# An antibody on the helical face of a UPF0102 protein

The surface this antibody covers is a helix near the target's N terminus, together with the strands and loops on either side. The target is UPF0102 protein GXZ86_02520 from Eubacteriales, or possibly one domain of it, and the binder is an Fv with VH and VL chains. Every structure and outcome here is computed, and none rests on a binding measurement.

Target sequence: MKKSYEKGLQGEQIAAQYLEAIGYKILKTRYRIIGGEIDLIVKDGDVTCFVEVKYRPDARLGDALDAITEKKLARIAYAKKVWLQEHPATKTRTDIVEITRAGVRLLKGE

Starting Fv: VH: QVQLQQSGTELVMPGASVKMSCKASGYTFDHGSSHWVKQRPGQGLEWIGSINPAYDSTSHNEKFKGKATLTVDESSSTAYMQLSSLTSEDSAVYFCSRGLGYTLVMAYWGQGTSVTVSS VL: DIVLTQSPAILSVSPGERVSFSCRASQNIDFFLHWYQQRTNESPRLIIKYATQSLSGIPSRFSGSGSGTDFTLSINSVESEDIADYYCQQSFFIISTFGGGTKLELK

Predicted structure:
């Protein structure tokens, strides 16, 4: 339990720093509401990006990504909806930050 | 602009505890982390630990677990560090710093709090 | 813990010379390496972030390079105001660490 929580925190800290380093502005971390969650919400210029963090310290870069469950997708979609009601945006994107033993990569959506 | 003001010099007895503060202006704690760094006279920088209220998390250099306790008061934008069971090895300047947002990149620094543990 | 080894311990140079500071990490830390300057009796100041990125207000003579385990800070023409101690710091892990420092002094 302690190791799992620590790994989650490690992944989100790495992702936030990576996104800042490539010029994104961090708007919110650990956006959690009843029925929804998003790991990071950031701005890439005028695009609001909803970021899922995949922390896989024992995997090699290029290994297949685990499928996101239908339940997880629904929770993310709901959280996006709630965020956008309070923070309207004309351009949005969903990204993945993958962290492995070999490094960090950004998988841009759209 | 971010400014960090640390509490004043401490002269303390061995075995005592001291609690120092770091007040931020122009910045909110709910969007950033606070860091603490030790520097003994003539020595380098040593990371003590960090606290980020957005993650409800505290991390410590293993050397300082049990020695340093980190807290924040978001309403006053003030971070605190308490040092316990003081020895002469704890005589140092202690810096607070604040990250760029949610990171461990120490962009803003306080002026330092000098602690002297009498022999 | 990640060990950062800075070398040399002391750099002695004349004004106008190019100087390079080395920081070697015991494990891969990608580009999550930052450089700080500390003048005598002052607080540290961030001068390079994420291995290579400049900051507003830092003279352009400062530059950073490297990734993975080997990192370099360079000053392409040393000025007297650059006399200070220089530290690297890694932020790849939530348990952060500093290097031992390199002192820059004038001949």
């Amino acid at each position: 339990m302690k190791k799992s929580y620590e790994k989650g925190l490690q992944g989100e800290q790495i992702a936030a720093q990576y996104l800042e380093a490539i010029g994104y502005k961090i708007l919110k971390t650990r956006y959690r509401i009843i029925g929804g969650e998003i790991d990071l919400i950031v701005k890439d210029g005028d695009v609001t990006c909803f970021v899922e963090v995949k922390y896989r310290p024992d995997a090699r870069l290029g290994d297949a990504l685990d499928a996101i469950t239908e339940k997880k997708l629904a929770r993310i979609a709901y959280a996006k909806k709630v965020w956008l009601q309070e923070h309207p945006a004309t351009k949005t994107r969903t990204d993945i930050v993958e962290i492995t033993r070999a490094g960090v990569r950004l998988l841009k959506g759209e | 602009q971010v400014q960090l003001q640390q509490s004043g010099t401490e002269l303390v007895m061995p075995g005592a505890s001291v609690k120092m503060s770091c007040k931020a202006s122009g910045y909110t704690f709910d969007h950033g982390s606070s860091h603490w760094v030790k520097q003994r006279p003539g020595q380098g920088l040593e990371w003590i630990g960090s606290i980020n209220p957005a993650y409800d998390s505290t991390s410590h250099n293993e050397k300082f677990k049990g020695k340093a306790t980190l807290t924040v008061d978001e309403s006053s934008s003030t971070a605190y560090m308490q040092l316990s069971s003081l020895t002469s090895e704890d005589s140092a300047v202690y810096f607070c710093s604040r990250g760029l947002g949610y990171t461990l990149v120490m962009a803003y620094w306080g002026q330092g709090t000098s602690v002297t543990v009498s022999s | 813990d990640i060990v950062l080894t800075q070398s040399p311990a002391i750099l002695s140079v004349s004004p106008g010379e190019r100087v390079s500071f080395s920081c070697r990490a015991s494990q891969n830390i990608d580009f999550f390496l930052h450089w700080y300057q500390q003048r005598t009796n002052e607080s540290p100041r961030l001068i390079i972030k994420y291995a290579t990125q400049s900051l507003s207000g830092i003279p352009s003579r400062f530059s950073g390079s490297g990734s993975g385990t080997d990192f370099t800070l360079s000053i392409n023409s040393v000025e007297s105001e650059d006399i200070a101690d220089y530290y690297c710091q890694q932020s790849f892990f939530i348990i952060s660490t500093f290097g031992g420092g390199t002192k820059l002094e004038l001949k």

Numbering runs sequentially along each chain, without an antibody numbering scheme. Binder residues carry VH or VL, and unlabelled residues belong to the target. Each variant is built on and compared with the template, the best design so far.

## The helix and its neighbouring strand

The first variant combines VH N52D and VL Y50Q. VH N52 grazes Q13, while VL Y50 lies against Q17 and A21. The variant is predicted to perform worse than the template. No reliable pose emerges, so the cause is unclear, though a new negative charge near a helix carrying E12 and E20 could be unwelcome.

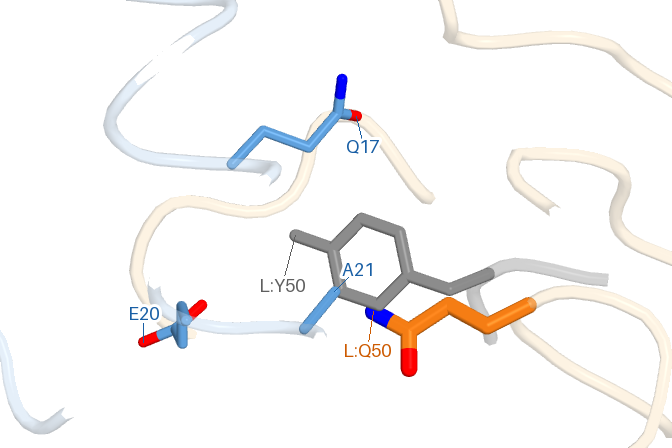
VL Y50Q beside Q17, E20 and A21, with the old side chain gray, the new one orange and target residues blue. Here and below, any dashes link polar atoms that lie close in one sampled model; the text follows the consensus of the predictions, so the two can differ.

Next come VH L100N, VH Y102W and VL F31M. The original residues respectively brush E20, rest on I26 and T29, and cover Y18 and A21. The changes make a roughly equivalent binder in the model, and the template stays. All three replacements keep those contacts, although VH Y55 loses E12. Tryptophan plausibly offers the strand the same kind of flat surface as tyrosine.

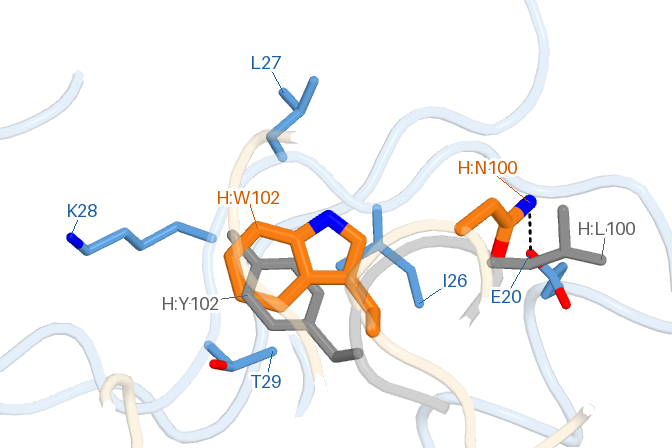
VH Y102W and VH L100N with E20, I26 and T29.

VH Y55S, VH D56Q and VL F93A are tried together. VH Y55 spans L9, E12, Q13, T29 and R30, the VH D56 backbone hydrogen-bonds to Y5, and VL F93 leans on Q10. Honestly, the prediction looks like a big step backward. The complex cannot be placed with confidence. Removing two rings probably costs too much buried surface, especially at VH 55.

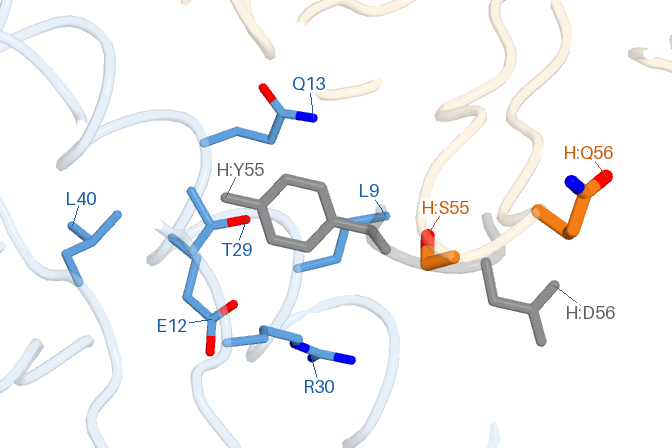
VH Y55S and VH D56Q, laid onto the template's pose, near L9, E12, Q13, T29 and R30.

Another variant pairs VH Y55W, in that site between helix and strand, with VL Y50T, at the ring over Q17 and A21. The Fv is now expected to bind more readily, and this becomes the template. VH W55 keeps tyrosine's contacts, reaches A16 and hydrogen-bonds to E12, while VL T50 only skims A21. Hydrogen bonds also form from VH N52 to Q13 and from the VH T103 backbone to E20. The larger indole, with its NH donor, seems a good match, but neither change is tested alone.

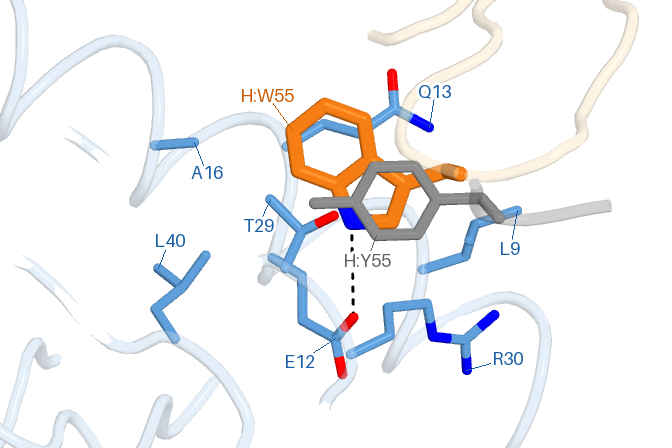
VH Y55W among L9, E12, Q13, A16, T29 and R30.

## CDR-H3 and the middle of the helix

The next set is VH S57E, VH Y102L and VL F93W. VH S57 lightly touches L9 and Q13, and VL F93 now grazes the target's Y55. VH Y102 covers A16, E20, I26 and T29, with a backbone hydrogen bond to E20. Predicted performance falls far below the template's, and no dependable pose is found. Leucine may be too small for that broad patch, though the added charge or the bulkier VL ring could also matter.

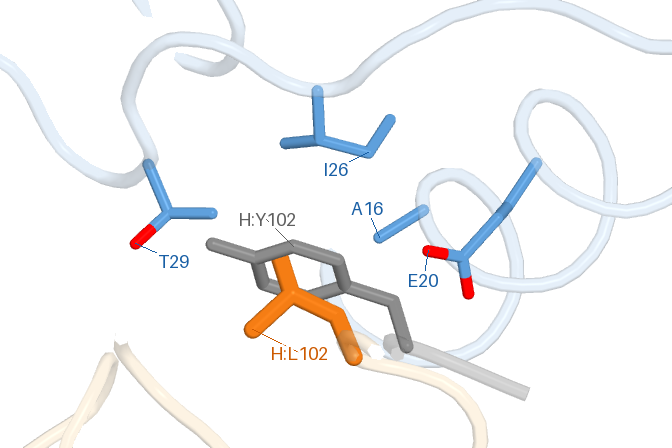
VH Y102L facing A16, E20, I26 and T29.

VH G101R, VH T103Q and VL F32W follow. VH G101 sits at the edge of E20, VH T103 hydrogen-bonds to it, and VL F32 rests against Q17 and Y18. The result is a computed binder about equal to the template, which is retained. VH R101 forms a salt bridge with E20, VH Q103 bonds to E20 and the Q17 backbone, and VL W32 adds A21. These gains may be offset by the cost of stripping water from polar groups and ordering long side chains.

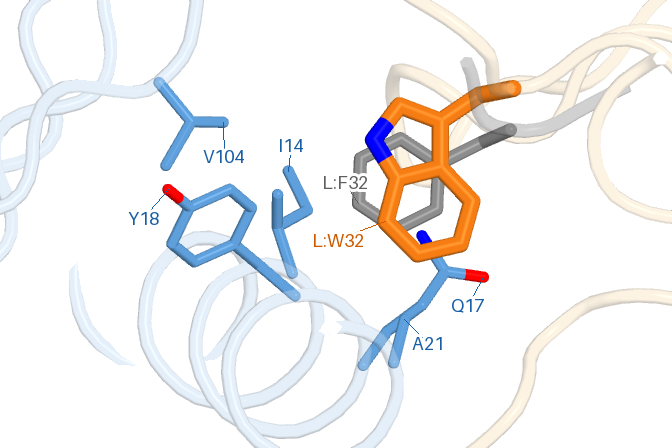
VL F32W with I14, Q17, Y18 and A21.

VH T103S trims the threonine that bonds to E20, and VH V105F enlarges a residue with no lasting target contact. In the model this looks like an improvement, and both changes carry forward. VH S103 gives up the hydrogen bonds and merely brushes Q17 and E20, while VH F105 just reaches Q17. The contacts don't explain the gain; better support for the loop is one possibility.

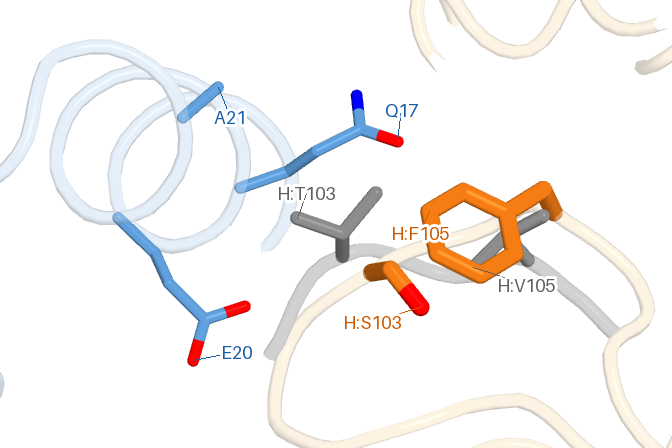
VH T103S and VH V105F near Q17, E20 and A21.

## The VL loops and both flanks of the helix

CDR-L3 takes VL F92L, VL I94F and VL I95P. VL F92 lies on G103 and V104, VL I94 meets Q10 and Q13, and VL I95 makes no steady contact. The Fv is predicted to bind far more readily, giving a new template. VL L92 keeps V104, and VL F94 settles against Q10 and I14. VH W55 trades L9 for a backbone hydrogen bond to R30, VH S57 takes up L9, and VH S59 bonds to Q10. VL P95 stays off the target but may stiffen the loop that presents the new ring.

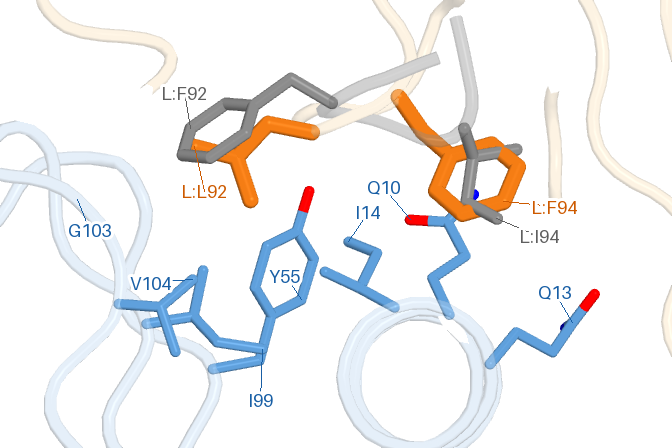
VL I94F and VL F92L with Q10, Q13, I14, G103 and V104.

Then come VH Y102N, VH S103T and VL F31L. The tyrosine bridges helix and strand, the serine skims Q17 and E20, and the phenylalanine covers Y18, A21 and I22. This variant performs far worse than the template in the prediction. VH N102 adds a hydrogen bond to E20 but loses I26 and T29, VH T103 still only skims, and VL L31 drifts off the target. The bonds from VH W55 to E12 and from VL D30 to the V104 backbone vanish too. A polar contact seems a poor substitute for the lost nonpolar surface.

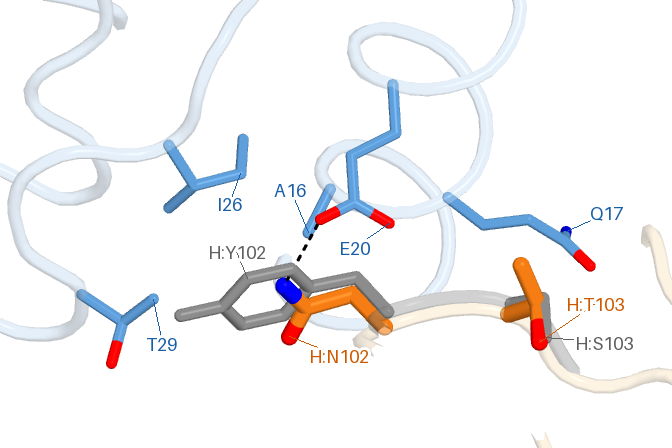
VH Y102N and VH S103T near A16, Q17, E20, I26 and T29.

VH A54V, VL F31I and VL L92F alter a light contact with R30, the ring over Y18, A21 and I22, and the leucine on V104. Together they make a poorer predicted binder. VH V54 grazes T29 and R30, VL I31 retains only a faint touch on A21, and VL F92 spreads over I14, G103 and V104. VL N28 loses its packing with A102, and VL D30 its bond to V104, so the new contacts may come at the expense of CDR-L1.

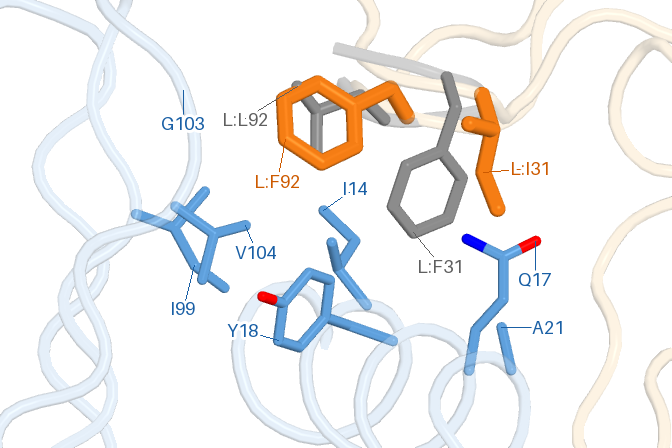
VL L92F and VL F31I with I14, Y18, A21, G103 and V104.

VH S33R and VL S91W replace two serines. The first brushes Q13, and the second hydrogen-bonds to Q17 through backbone and side chain. The computed result looks like a major step backward, with no trustworthy pose. Either large residue could crowd the helix, and tryptophan also removes the hydroxyl that meets Q17.

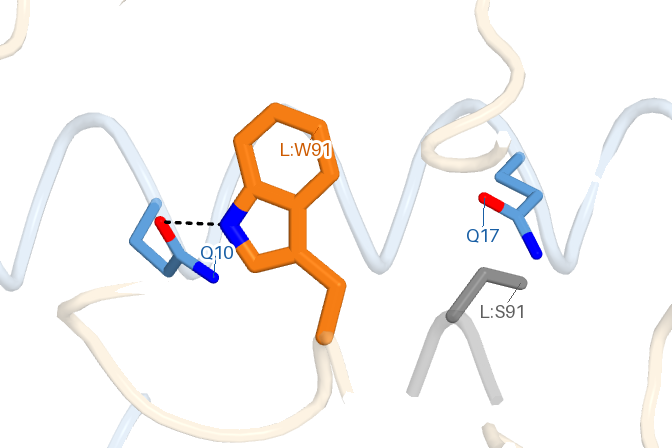
VL S91W near Q10 and Q17.

VL F31I returns, this time with VL Q53R. The ring being replaced touches Y18, A21 and I22, whereas the glutamine has no regular partner. The Fv is expected to bind about as before, and the template stands. Neither new residue holds the target, and the VL D30 bond is lost, but VL N28 gains G103, VL F32 gains A21 and VL L92 gains I99. Neighbours can apparently compensate for this ring, which casts suspicion on the changes that accompanied VL F31I earlier.

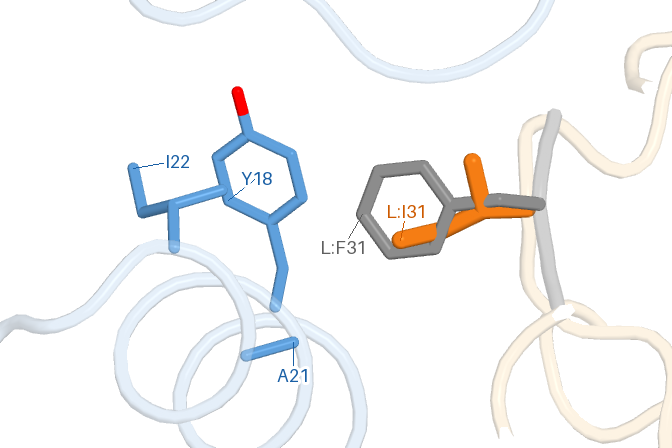
VL F31I beside Y18, A21 and I22.

VH L104G, VL F31G and VL L92F come next. VH L104 nestles against I14 and Q17 and bonds to Q17 through its backbone; the VL residues cover the helix end and V104, respectively. Modelled performance is far worse than the template's. VH G104 keeps only the backbone bond, VL G31 loses contact, and VL F92 again reaches I14 and G103. The hydrogen bonds from VH S59 and VL D30 also go. The glycines probably leave gaps and loosen their loops.

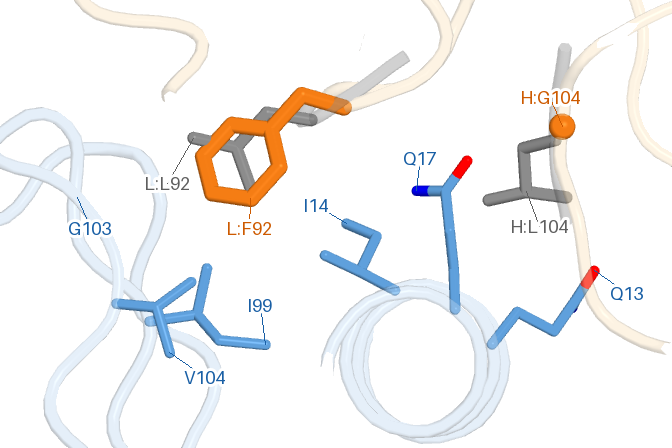
VL L92F and VH L104G with Q13, I14, Q17, G103 and V104.

VL F31M and VL F94T replace the ring over Y18, A21 and I22 and the ring against Q10 and I14. The pair makes a much poorer binder in the prediction. VL M31 still covers Y18 and A21, but VL T94 no longer engages the target. VH L104 loses I14, and the bonds from VH S59 to Q10 and VH W55 to R30 disappear. Since methionine was tolerated on an earlier template, the missing ring at VL 94 is the likelier cause.

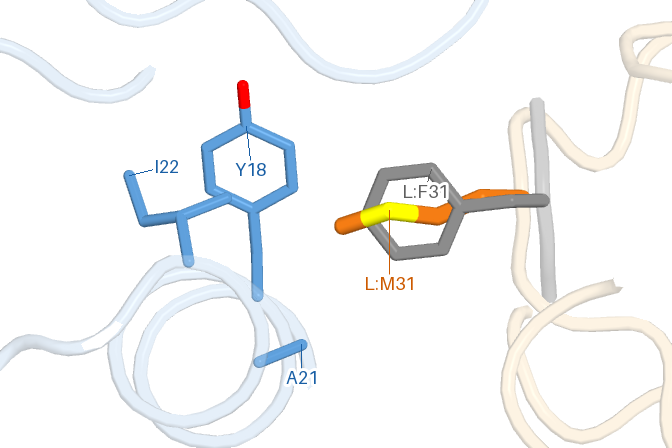
VL F31M beside Y18, A21 and I22.

## Around the rim: CDR-H2, CDR-H3 and VL

Another combination is VH A54Y, VH Y102D and VL N28D. VH A54 grazes R30, VH Y102 reaches from A16 and E20 to I26 and T29, and VL N28 touches A102 and bonds to its backbone. The prediction looks like a large step backward, and the pose is unresolved. Aspartate at VH 102 would remove the ring and put a negative charge beside E20, though the other changes may contribute.

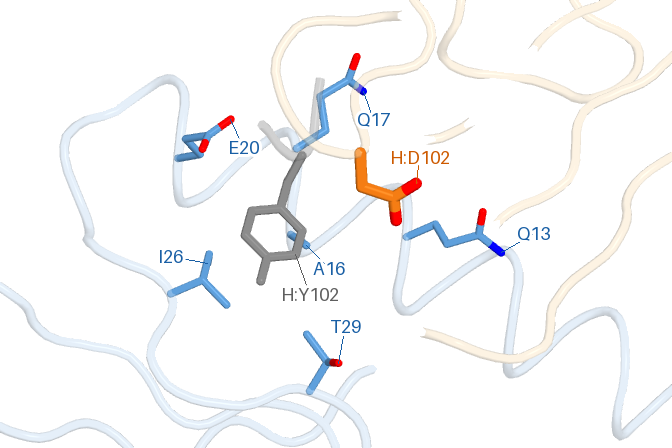
VH Y102D, laid onto the template's pose, near A16, E20, I26 and T29.

VH W55Y, VH D56N and VL S91D are changed together. VH W55 fills the site between helix and strand, bonding to E12 and R30; VH D56 skims L9 and R30; and VL S91 bonds to Q17. The Fv is expected to bind far less readily, and no convincing complex forms. Tyrosine supported a pose in the starting design, so the reversion alone may not explain this. Burying a charge at VL 91 is a plausible further cost.

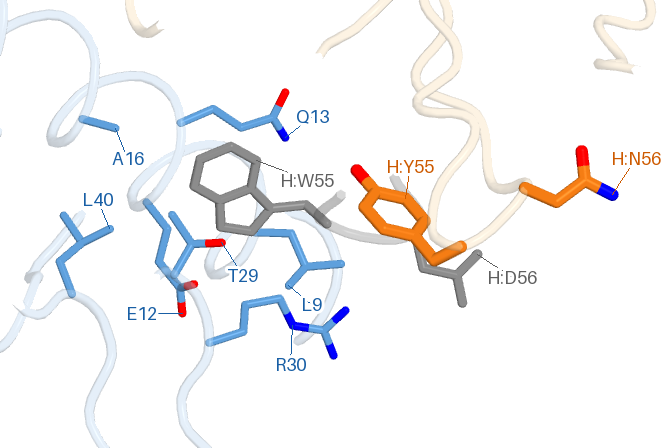
VH W55Y and VH D56N, laid onto the template's pose, near E12, Q13, A16, T29 and R30.

VH Y102L is paired with VL F32Y, changing the ring over A16, E20, I26 and T29 and the ring against Q17 and Y18. The variant is predicted to perform far worse than the template, again without a reliable pose. The added VL hydroxyl may fit poorly, but every nonaromatic replacement at VH 102 has accompanied a large drop, which points toward the leucine.

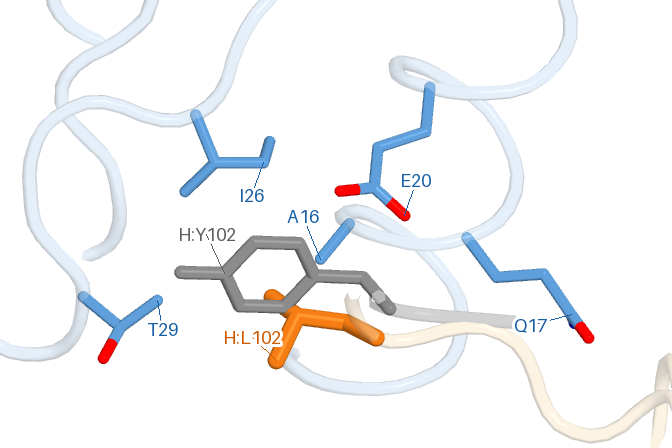
VH Y102L with A16, Q17, E20, I26 and T29.

## What this surface wants

The best design carries VH Y55W, T103S and V105F, with VL Y50T, F92L, I94F and I95P. Its predicted binding is far better than the starting Fv's, and its modelled interface is confident.

Final Fv: VH: QVQLQQSGTELVMPGASVKMSCKASGYTFDHGSSHWVKQRPGQGLEWIGSINPAWDSTSHNEKFKGKATLTVDESSSTAYMQLSSLTSEDSAVYFCSRGLGYSLFMAYWGQGTSVTVSS VL: DIVLTQSPAILSVSPGERVSFSCRASQNIDFFLHWYQQRTNESPRLIIKTATQSLSGIPSRFSGSGSGTDFTLSINSVESEDIADYYCQQSLFFPSTFGGGTKLELK

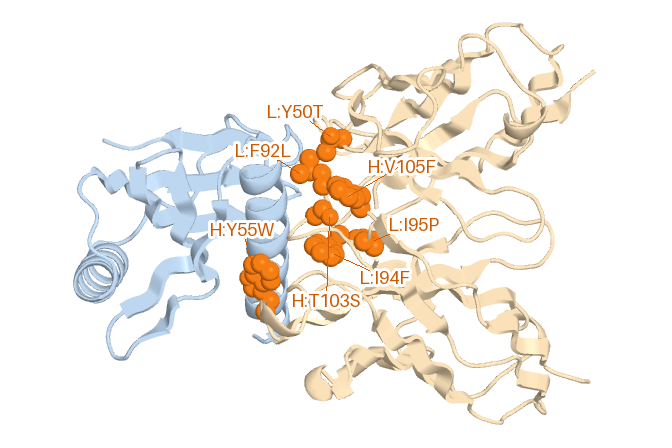
The final complex, with the target pale blue, the binder pale orange and side chains that differ from the start as orange spheres.

The predictions favor large aromatics on both sides of the helix: tryptophan at VH 55 between E12 and R30, tyrosine or tryptophan at VH 102 over I26 and T29, and phenylalanine at VL 94 against Q10 and I14. Between them, they favor leucine at VH 104 and a small, neutral serine at VL 91, both holding Q17. Leucine at VL 92 suits V104, while VL 31 appears more forgiving.

The changes to avoid are shrinking those anchors, crowding the serines next to the helix, and placing acidic residues near E20 or Q17. Extra polar contacts with E20 bring no clear predicted gain. Because every variant combines changes, these preferences remain inferences about each position.